Designing a minibinder against a bacterial sigma factor

The target is a bacterial sigma-70 family RNA polymerase sigma factor, or possibly one domain of it.

Target sequence: MRSDREELVRRILLDNYESYYRLAFSYVHQEADAMDIVQEGAYRAMLKADTLREEGFAETWVYRIMINEAKEFLRKNRREYETPDENLPAAEQYRDPDLREALHGLPEAERTLIILRYFEDRQLSEIAEILQENVNTVKSRLYRTLTKLRERLSVSA

Starting binder sequence: MEESEEERIERIIERAEEEAEELLEYDGDDDDDDEDEYLELYEIHLYIFLGMYLLFASAGLPFR

Structure prediction before any mutation:
């Protein structure tokens, strides 16, 4: 019989599969790779379930595992995940940057903030728990990230 | 029931307004600069949510 912590983690994974898939897809923009990330993240979460110290933090803990797996996937596959660069030739400047390109131009920590807040619709307090940061720090960083995105999308200003 | 594209755009606009108000809301000053800051926040949120819509539509994922 599985431990109480393994059963809790399993239920979290099953109940939130679509959220984890959306999270992974937000990083990689490809269905197959997003599925691979979620599968590996789920495996790691089940493998480490006995290290969960407080059951009340299980959802946040699983999110952190999924975020780390997505970041690891991108790091291992950097050559395959090249994106249009803001430094590309003038031809790219003939079109408006889309959100995907703008997000790939952000540091991973800032990209994670946008994904958690707007793609996953998590409140700032939940994000603070996931990232293990103060809520006011998260809000300040989010505001700065939004300013940076605005500047990248509003080139002619 | 299927949502029309027009209804989705209206929800995106409403969400951008709500998010801009939420970020602006807060124990800061209530001076004239708030209108300009609101518009800046509204515009970036609108770009984010429209971009999300396009991204998830291309993958067949539902937009929240």
């Amino acid at each position: 019989m599985r431990s109480d912590r393994e059963e809790l983690v399993r239920r979290i994974l099953l109940d939130n599969y679509e959220s984890y898939y959306r999270l992974a897809f937000s990083y990689v923009h490809q269905e197959a790779d997003a599925m691979d990330i979620v599968q590996e993240g789920a495996y790691r979460a089940m493998l480490k379930a006995d290290t969960l110290r407080e059951e009340g933090f299980a959802e946040t803990w699983v999110y952190r595992i999924m975020i780390n797996e997505a970041k690891e996937f991108l790091r291992k596959n950097r050559r395959e995940y090249e994106t249009p660069d803001e430094n590309l030739p003038a031809a790219e400047q003939y079109r408006d940057p889309d959100l995907r390109e703008a997000l790939h131009g952000l540091p991973e920590a800032e990209r994670t903030l946008i994904i958690l807040r707007y793609f996953e619709d998590r409140q700032l307090s939940e994000i603070a728990e996931i990232l293990q940061e103060n809520v006011n720090t998260v809000k300040s960083r989010l505001y700065r990230t939004l300013t940076k995105l605005r500047e990248r999308l509003s080139v002619s200003a | 029931m299927e949502e029309s594209e027009e209804e989705r755009i209206e929800r995106i606009i409403e969400r951008a307004e709500e998010e801009a108000e939420e970020l602006l809301e807060y124990d800061g000053d209530d001076d004239d600069d708030d209108e300009d800051e609101y518009l800046e926040l509204y515009e970036i949120h609108l770009y984010i949510f429209l971009g999300m819509y396009l991204l998830f539509a291309s993958a067949g994922l539902p937009f929240r």

All structures and effects on binding described here come from computational prediction, not from experiment.

The first variant carries H45N/M52A/L55I, all in the binder's second helix, and predicted binding is much stronger. N45 keeps the histidine's hydrogen bond to target Y118. A52 lets go of Y118 but still meets target F119, while I55 extends the leucine's contact with target F25 to L99, R100 and F119. A smaller residue at 52 may let the helix settle closer, though the mutations cannot be credited separately. This variant becomes the baseline.

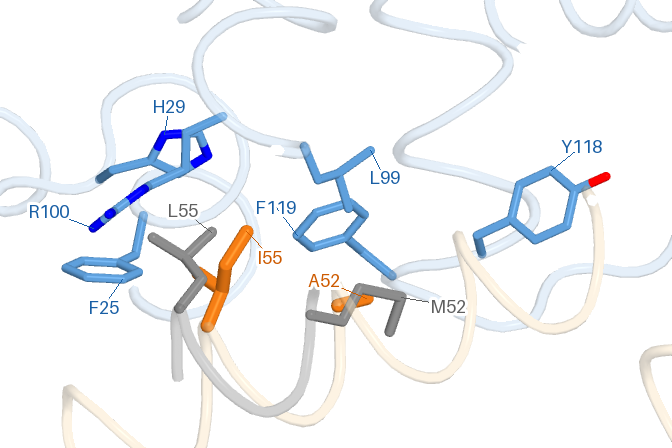
L55I and M52A near target F25, L99, R100, Y118 and F119, with old side chains gray, new ones orange and target residues blue. In every panel, a dashed line is a polar contact in that particular model; some don't hold up in repeat predictions, and the text doesn't count them.

With R15K/I48F, predicted affinity decreases. In the binder's first helix, K15 preserves the arginine's salt bridge to target D121. F48 retains the isoleucine's contacts with target L99, I114 and Y118 and adds L146 and L149, while binder I55 loses target R100. The ring may be too bulky for this hydrophobic patch despite its extra contacts. The baseline stays.

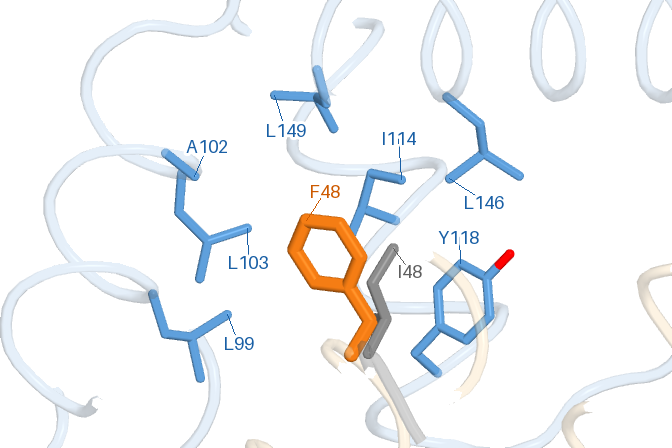
I48F among target L99, I114, Y118, L146 and L149.

L23I/F49Y/L61H is predicted to be very harmful, and no reliable complex emerges. In the baseline, binder L23 only grazes the target around L142, F49 rests against target R117 and Y118, and loop residue L61 lies on target Y21, R22 and F25. Added polarity at 49 or 61 could spoil that packing, but there are no new contacts to check this against.

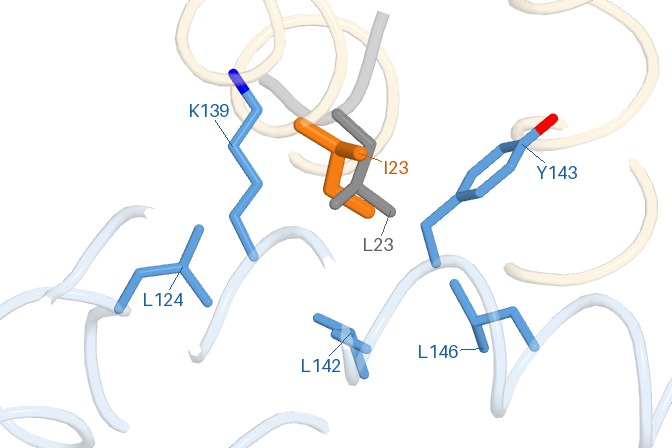
L23I near target L124, K139, L142 and L146.

The modelled interaction also gets much weaker with D27E/F49L/A52I. Binder loop position 27 has no lasting contact in either form. L49 keeps target Y118 but loses R117, and I52 touches Y118 as well as F119. Binder I48 and I55 both lose target L99, which suggests that the larger residue at 52 props the helix away from the surface.

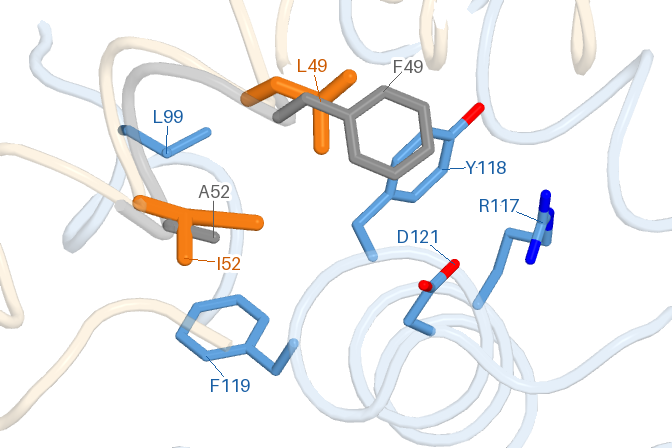
A52I and F49L beside target L99, R117, Y118 and F119.

Next comes E19D/E40S/N45D, for which predicted binding is far weaker and the binder's placement is uncertain. Binder E19 had a salt bridge to target R117, E40 merely brushed target R150, and N45 hydrogen-bonded to target Y118. Aspartate shortens the reach at 19 and puts a charge against the aromatic ring at 45. Either could be costly.

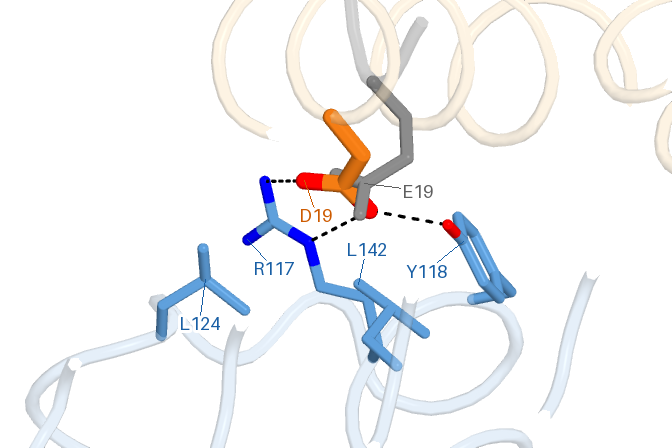
E19D near target R117, Y118 and L124.

E14R/E19K increases predicted affinity. Binder position 14 makes no steady contact before or after. K19 gives up the salt bridge to target R117 and sits near that like charge, but it pairs with target D121 and makes hydrogen bonds involving the backbone at R117 and R122. Binder E22 now forms a salt bridge with R117. This reorganized network probably explains the gain, and both mutations enter the baseline.

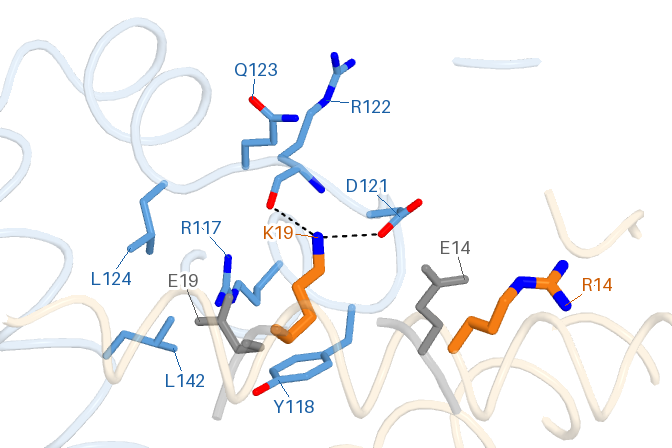
E19K and E14R, with target R117, D121, R122 and L124.

For E22A/L61F/R64Q, the modelled interaction gets much weaker, leaving no trustworthy arrangement. Alanine cannot supply binder E22's salt bridge to target R117 or its hydrogen bond to the L124 backbone. F61 brings a larger side chain to target Y21 and F25, and Q64 replaces an arginine that hydrogen-bonded to target S19. The cause could lie at either end of the interface.

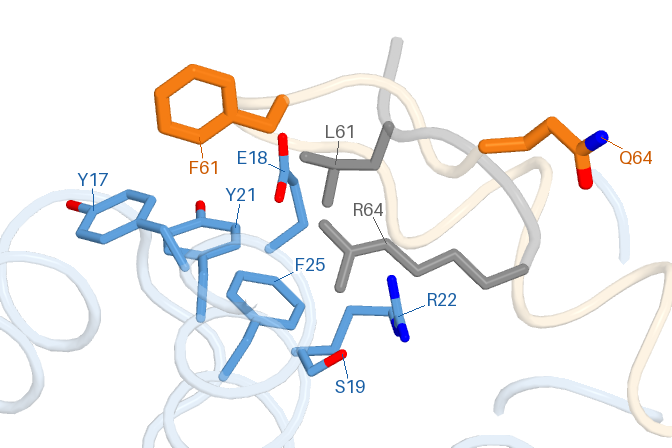
L61F and R64Q near target S19, Y21, R22 and F25.

R15L/I48V is predicted to be strongly harmful. Binder L15 still touches target D121 but cannot form the arginine's salt bridge. V48 meets the same target residues as isoleucine, L99 and Y118, with one carbon fewer. The lost charge pair is the more visible explanation, although looser packing may contribute.

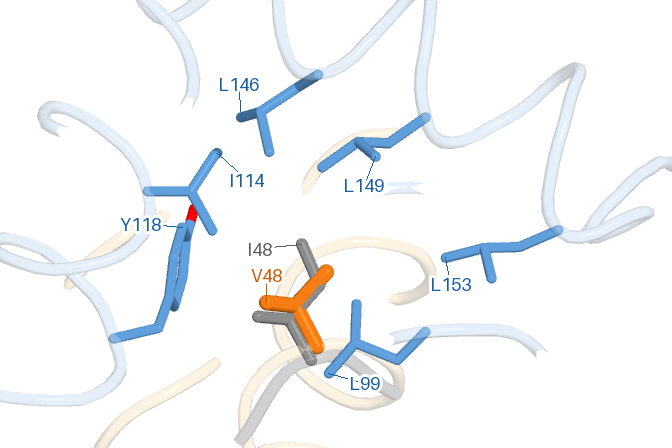
I48V among target L99, I114, Y118 and L149.

Predicted affinity falls sharply with Y47M/L61S/F63Y, and the binder finds no dependable position. Binder Y47 had hydrogen-bonded to the backbone of target P97 and lain against L153 and V155, while F63 scarcely reached target R22. Serine at 61 would strip most of the hydrophobic cover from target Y21 and F25, a plausible cause.

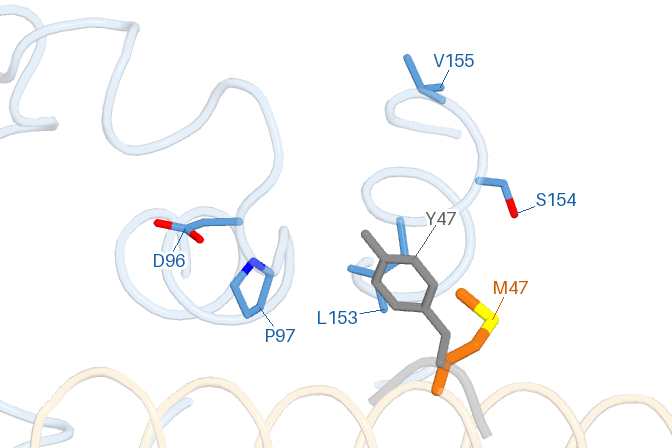
Y47M near target P97, L153 and V155.

E22D/E25L/I44M is predicted to be harmless, though no improvement, so the baseline stays. Binder D22 keeps the salt bridge to target R117 and contact with L124, but loses the backbone hydrogen bond. Loop position 25 goes from a glancing contact with target K139 to none that persists. M44 adds target L149 and L153 to the isoleucine's contact with R150, so this site appears to accept another hydrophobic side chain.

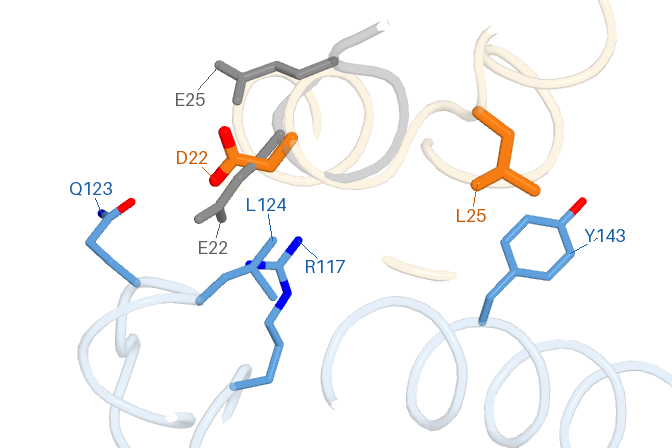
E22D and E25L, with target R117, Q123, L124 and Y143.

With K19L/Y26F/Y47E, predicted binding is stronger. Binder L19 trades the lysine's polar network for packing against target R117 and Y118, removing a positive charge beside the arginine. F26 loses the tyrosine's contact with target K139, and E47 keeps only target L153. Binder I44 and I48 both gain target L149, while E22 loses its salt bridge to R117. Better hydrophobic packing seems to outweigh the lost polar bonds, and this variant becomes the baseline.

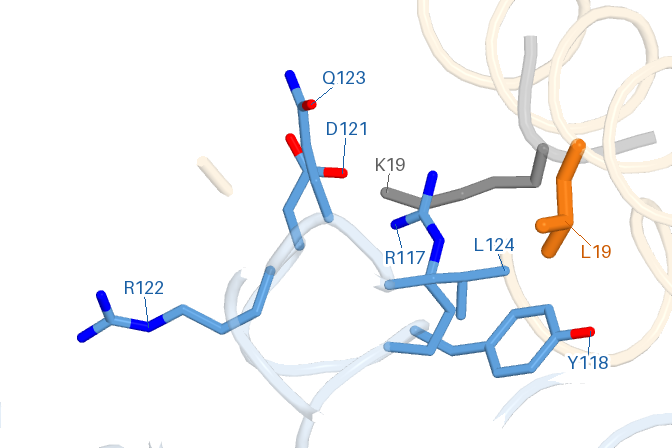
K19L beside target R117, Y118, D121 and R122.

R15M/E25P/A59L makes the modelled interaction much weaker. Binder M15 touches target D121 without a salt bridge. P25 contacts target Y143, giving up the salt bridge that E25 makes to K139 in this baseline. L59 meets target F25 just as alanine did, and binder I48 loses target L99. The missing charge pairs are likely contributors, and extra bulk at 59 may be another.

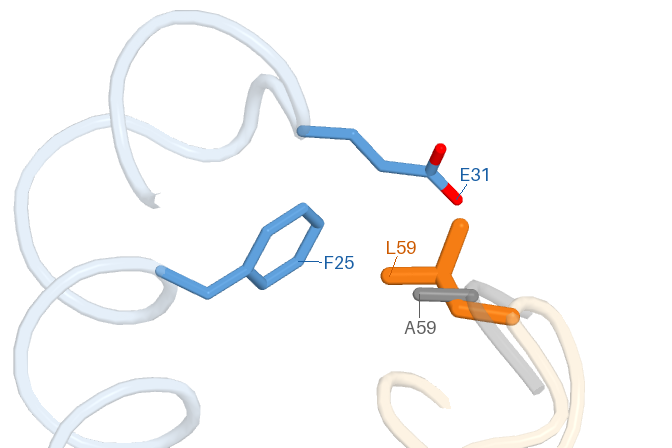
A59L next to target F25 and E31.

L23V/E25D/A52L brings a large decrease in predicted affinity, with no convincing complex. The first two mutations shorten binder side chains that reached target L142 and K139. The third enlarges the residue facing target F119. Together with the earlier results for methionine and isoleucine, this suggests little room at 52.

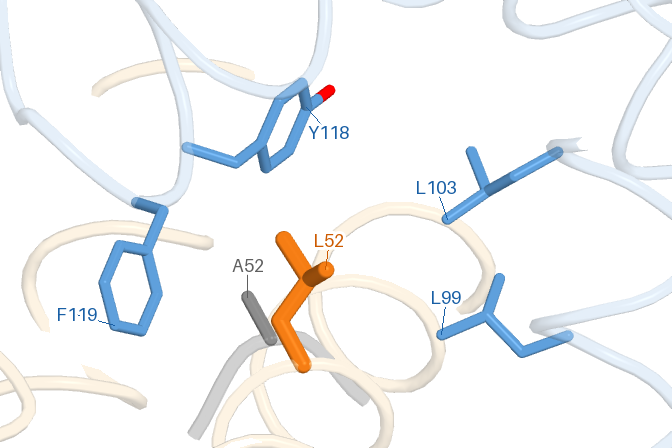
A52L near target L99, Y118 and F119.

Predicted binding is essentially unchanged by R15K/E21K/E37L, and the baseline is retained. Binder K15 maintains the salt bridge to target D121, and position 21 has no stable contact with either charge. L37 loses the glutamate's hydrogen bond to target Y143, apparently at little cost. That lysine is tolerated at 15 here points toward I48F as the problem in R15K/I48F.

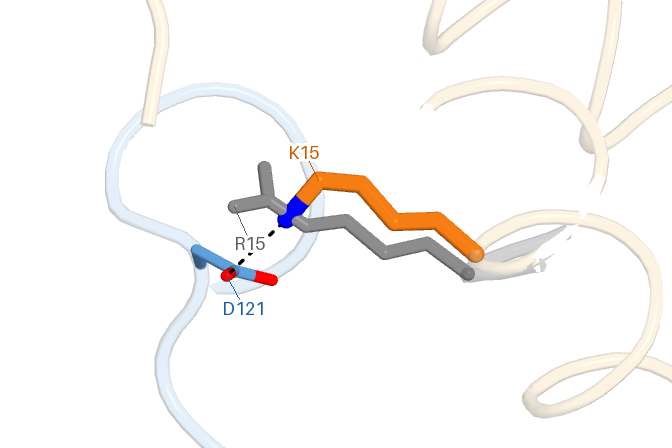
R15K beside target D121.

E25D/I44E/N45R is predicted to be very harmful and gives no reliable binding geometry. Binder I44 had rested on target L146, L149 and R150. Glutamate there would bring a charge against the leucines, which the nearby arginine may not offset. R45 also replaces a compact partner of target Y118 with a long, charged one, and D25 shortens the reach toward target K139.

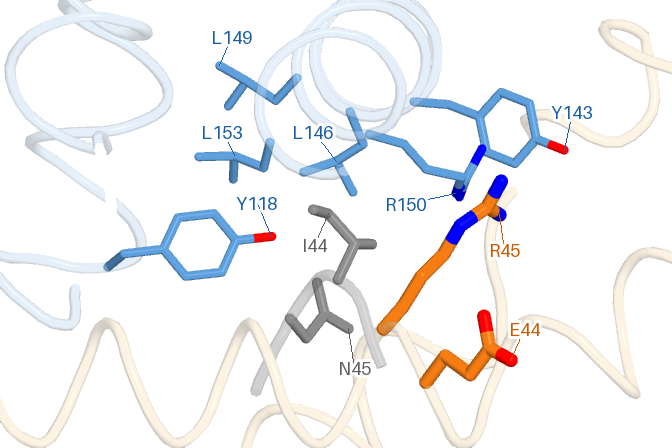
I44E and N45R, laid onto the earlier design's pose, near target Y118, L146, L149 and R150.

With R15Y/I48S/P62M, the modelled interaction gets far weaker and the binder's location is unresolved. Tyrosine cannot reproduce binder R15's salt bridge to target D121. Serine is small and polar where I48 filled the space among target L99, Y118 and L149. Both changes look more consequential than replacing P62, which hardly reached target E18 and R22.

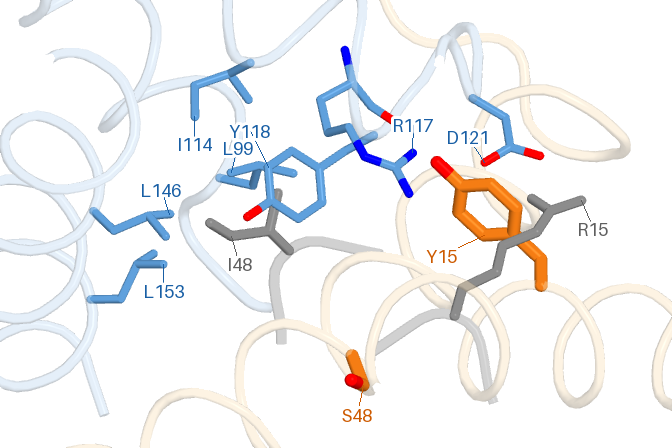
I48S and R15Y, laid onto the earlier design's pose, near target L99, Y118 and D121.

E37L/E47A/L61I leaves predicted affinity about level and is not carried forward. Binder L37 again gives up the hydrogen bond to target Y143, and A47 loses target L153, so neither contact seems essential. I61 covers target Y21, R22 and F25 as leucine did, consistent with a preference for a medium-sized aliphatic side chain.

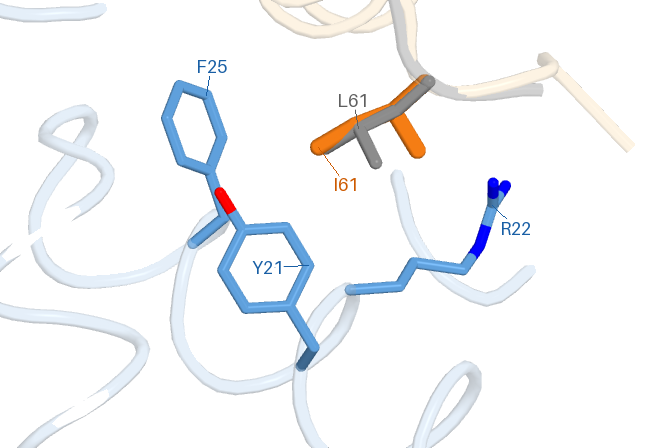
L61I against target Y21, R22 and F25.

Predicted binding is much weaker with R15K/I44D, and no credible complex forms in the model. Lysine at binder position 15 has already kept the bridge to target D121 in a variant of this baseline, so suspicion falls on D44. It would replace hydrophobic packing against target L146 and L149 with a short carboxylate, which is costly to remove from water.

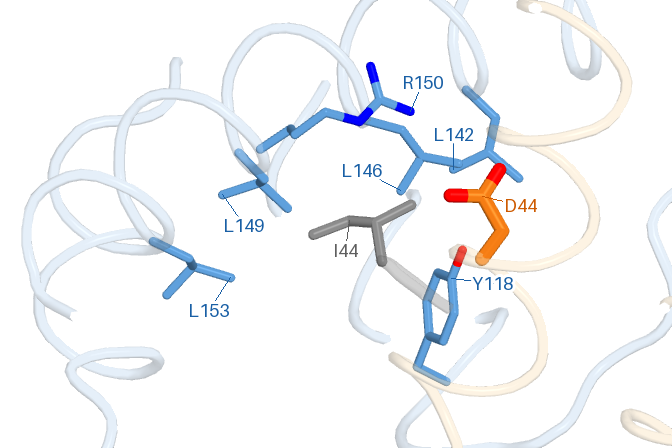
I44D, laid onto the earlier design's pose, near target L146, L149 and R150.

E22Q/E37V/F49Y decreases predicted affinity substantially. Binder Q22 still touches target L124, and V37 loses the hydrogen bond to target Y143, as the tolerated leucine did. Y49 keeps target Y118 and even gains a hydrogen bond to R117, while binder I44 loses target L149. These modest changes in contact do not clearly account for so large a decrease.

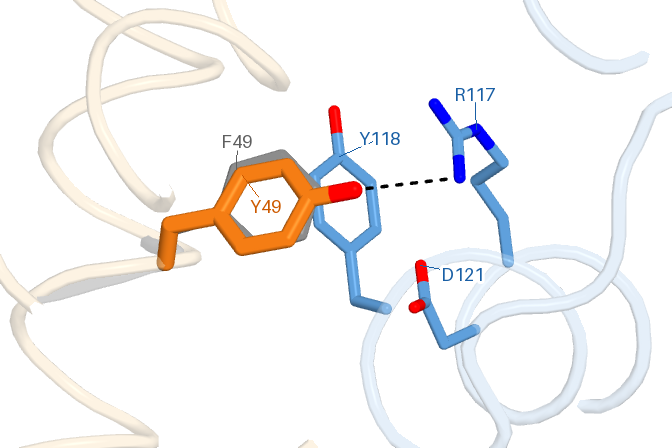
F49Y, with the old binder laid onto the new pose, beside target R117, Y118 and D121.

The best design overall is the baseline established by K19L/Y26F/Y47E. It differs from the start by E14R/E19L/Y26F/H45N/Y47E/M52A/L55I, has a confidently modelled interface, and is predicted to bind much more strongly.

Final binder sequence: MEESEEERIERIIRRAEELAEELLEFDGDDDDDDEDEYLELYEINLEIFLGAYLIFASAGLPFR

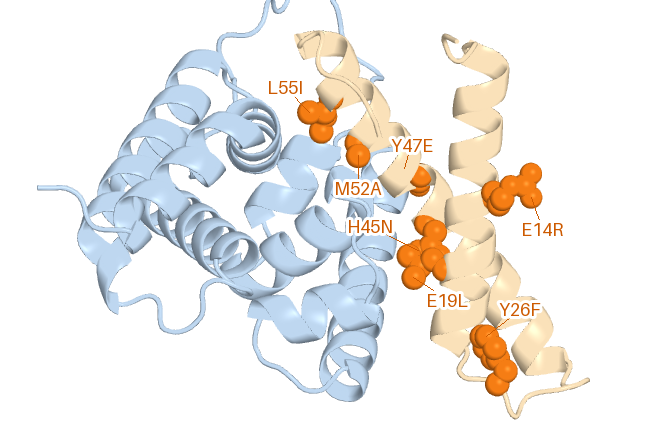
The whole final complex, with the target pale blue, the binder pale orange and side chains that differ from the start as orange spheres.

For this target, the predictions favor a closely fitted hydrophobic face on the binder's second helix, although each preference is inferred from mutations made in groups. Position 44 suits isoleucine or methionine against target L149 and R150. Position 48 suits isoleucine among target L99, Y118 and L149. Target Y118 also pairs well with neutral N45 and with F49. A small A52 facing target F119 goes with I55 reaching from target F25 to L99. Binder F56, never varied, and A59 continue this face, and leucine or isoleucine at 61 covers target Y21, R22 and F25.

On the first helix, the models favor arginine or lysine at 15 to pair with target D121, and leucine at 19 against target R117 and Y118. An acidic residue at binder position 22 is the safer choice, though its salt bridge is absent from the final model. Binder positions 37 and 47 appear more forgiving.

The predictions argue against charge at 44 or 45, bulk at 52, resizing 48, replacing F49, losing the positive charge at 15, and polar or aromatic residues at 61. Additional contacts alone do not ensure stronger predicted binding, and side chains sized to fit the target's surface appear to matter more.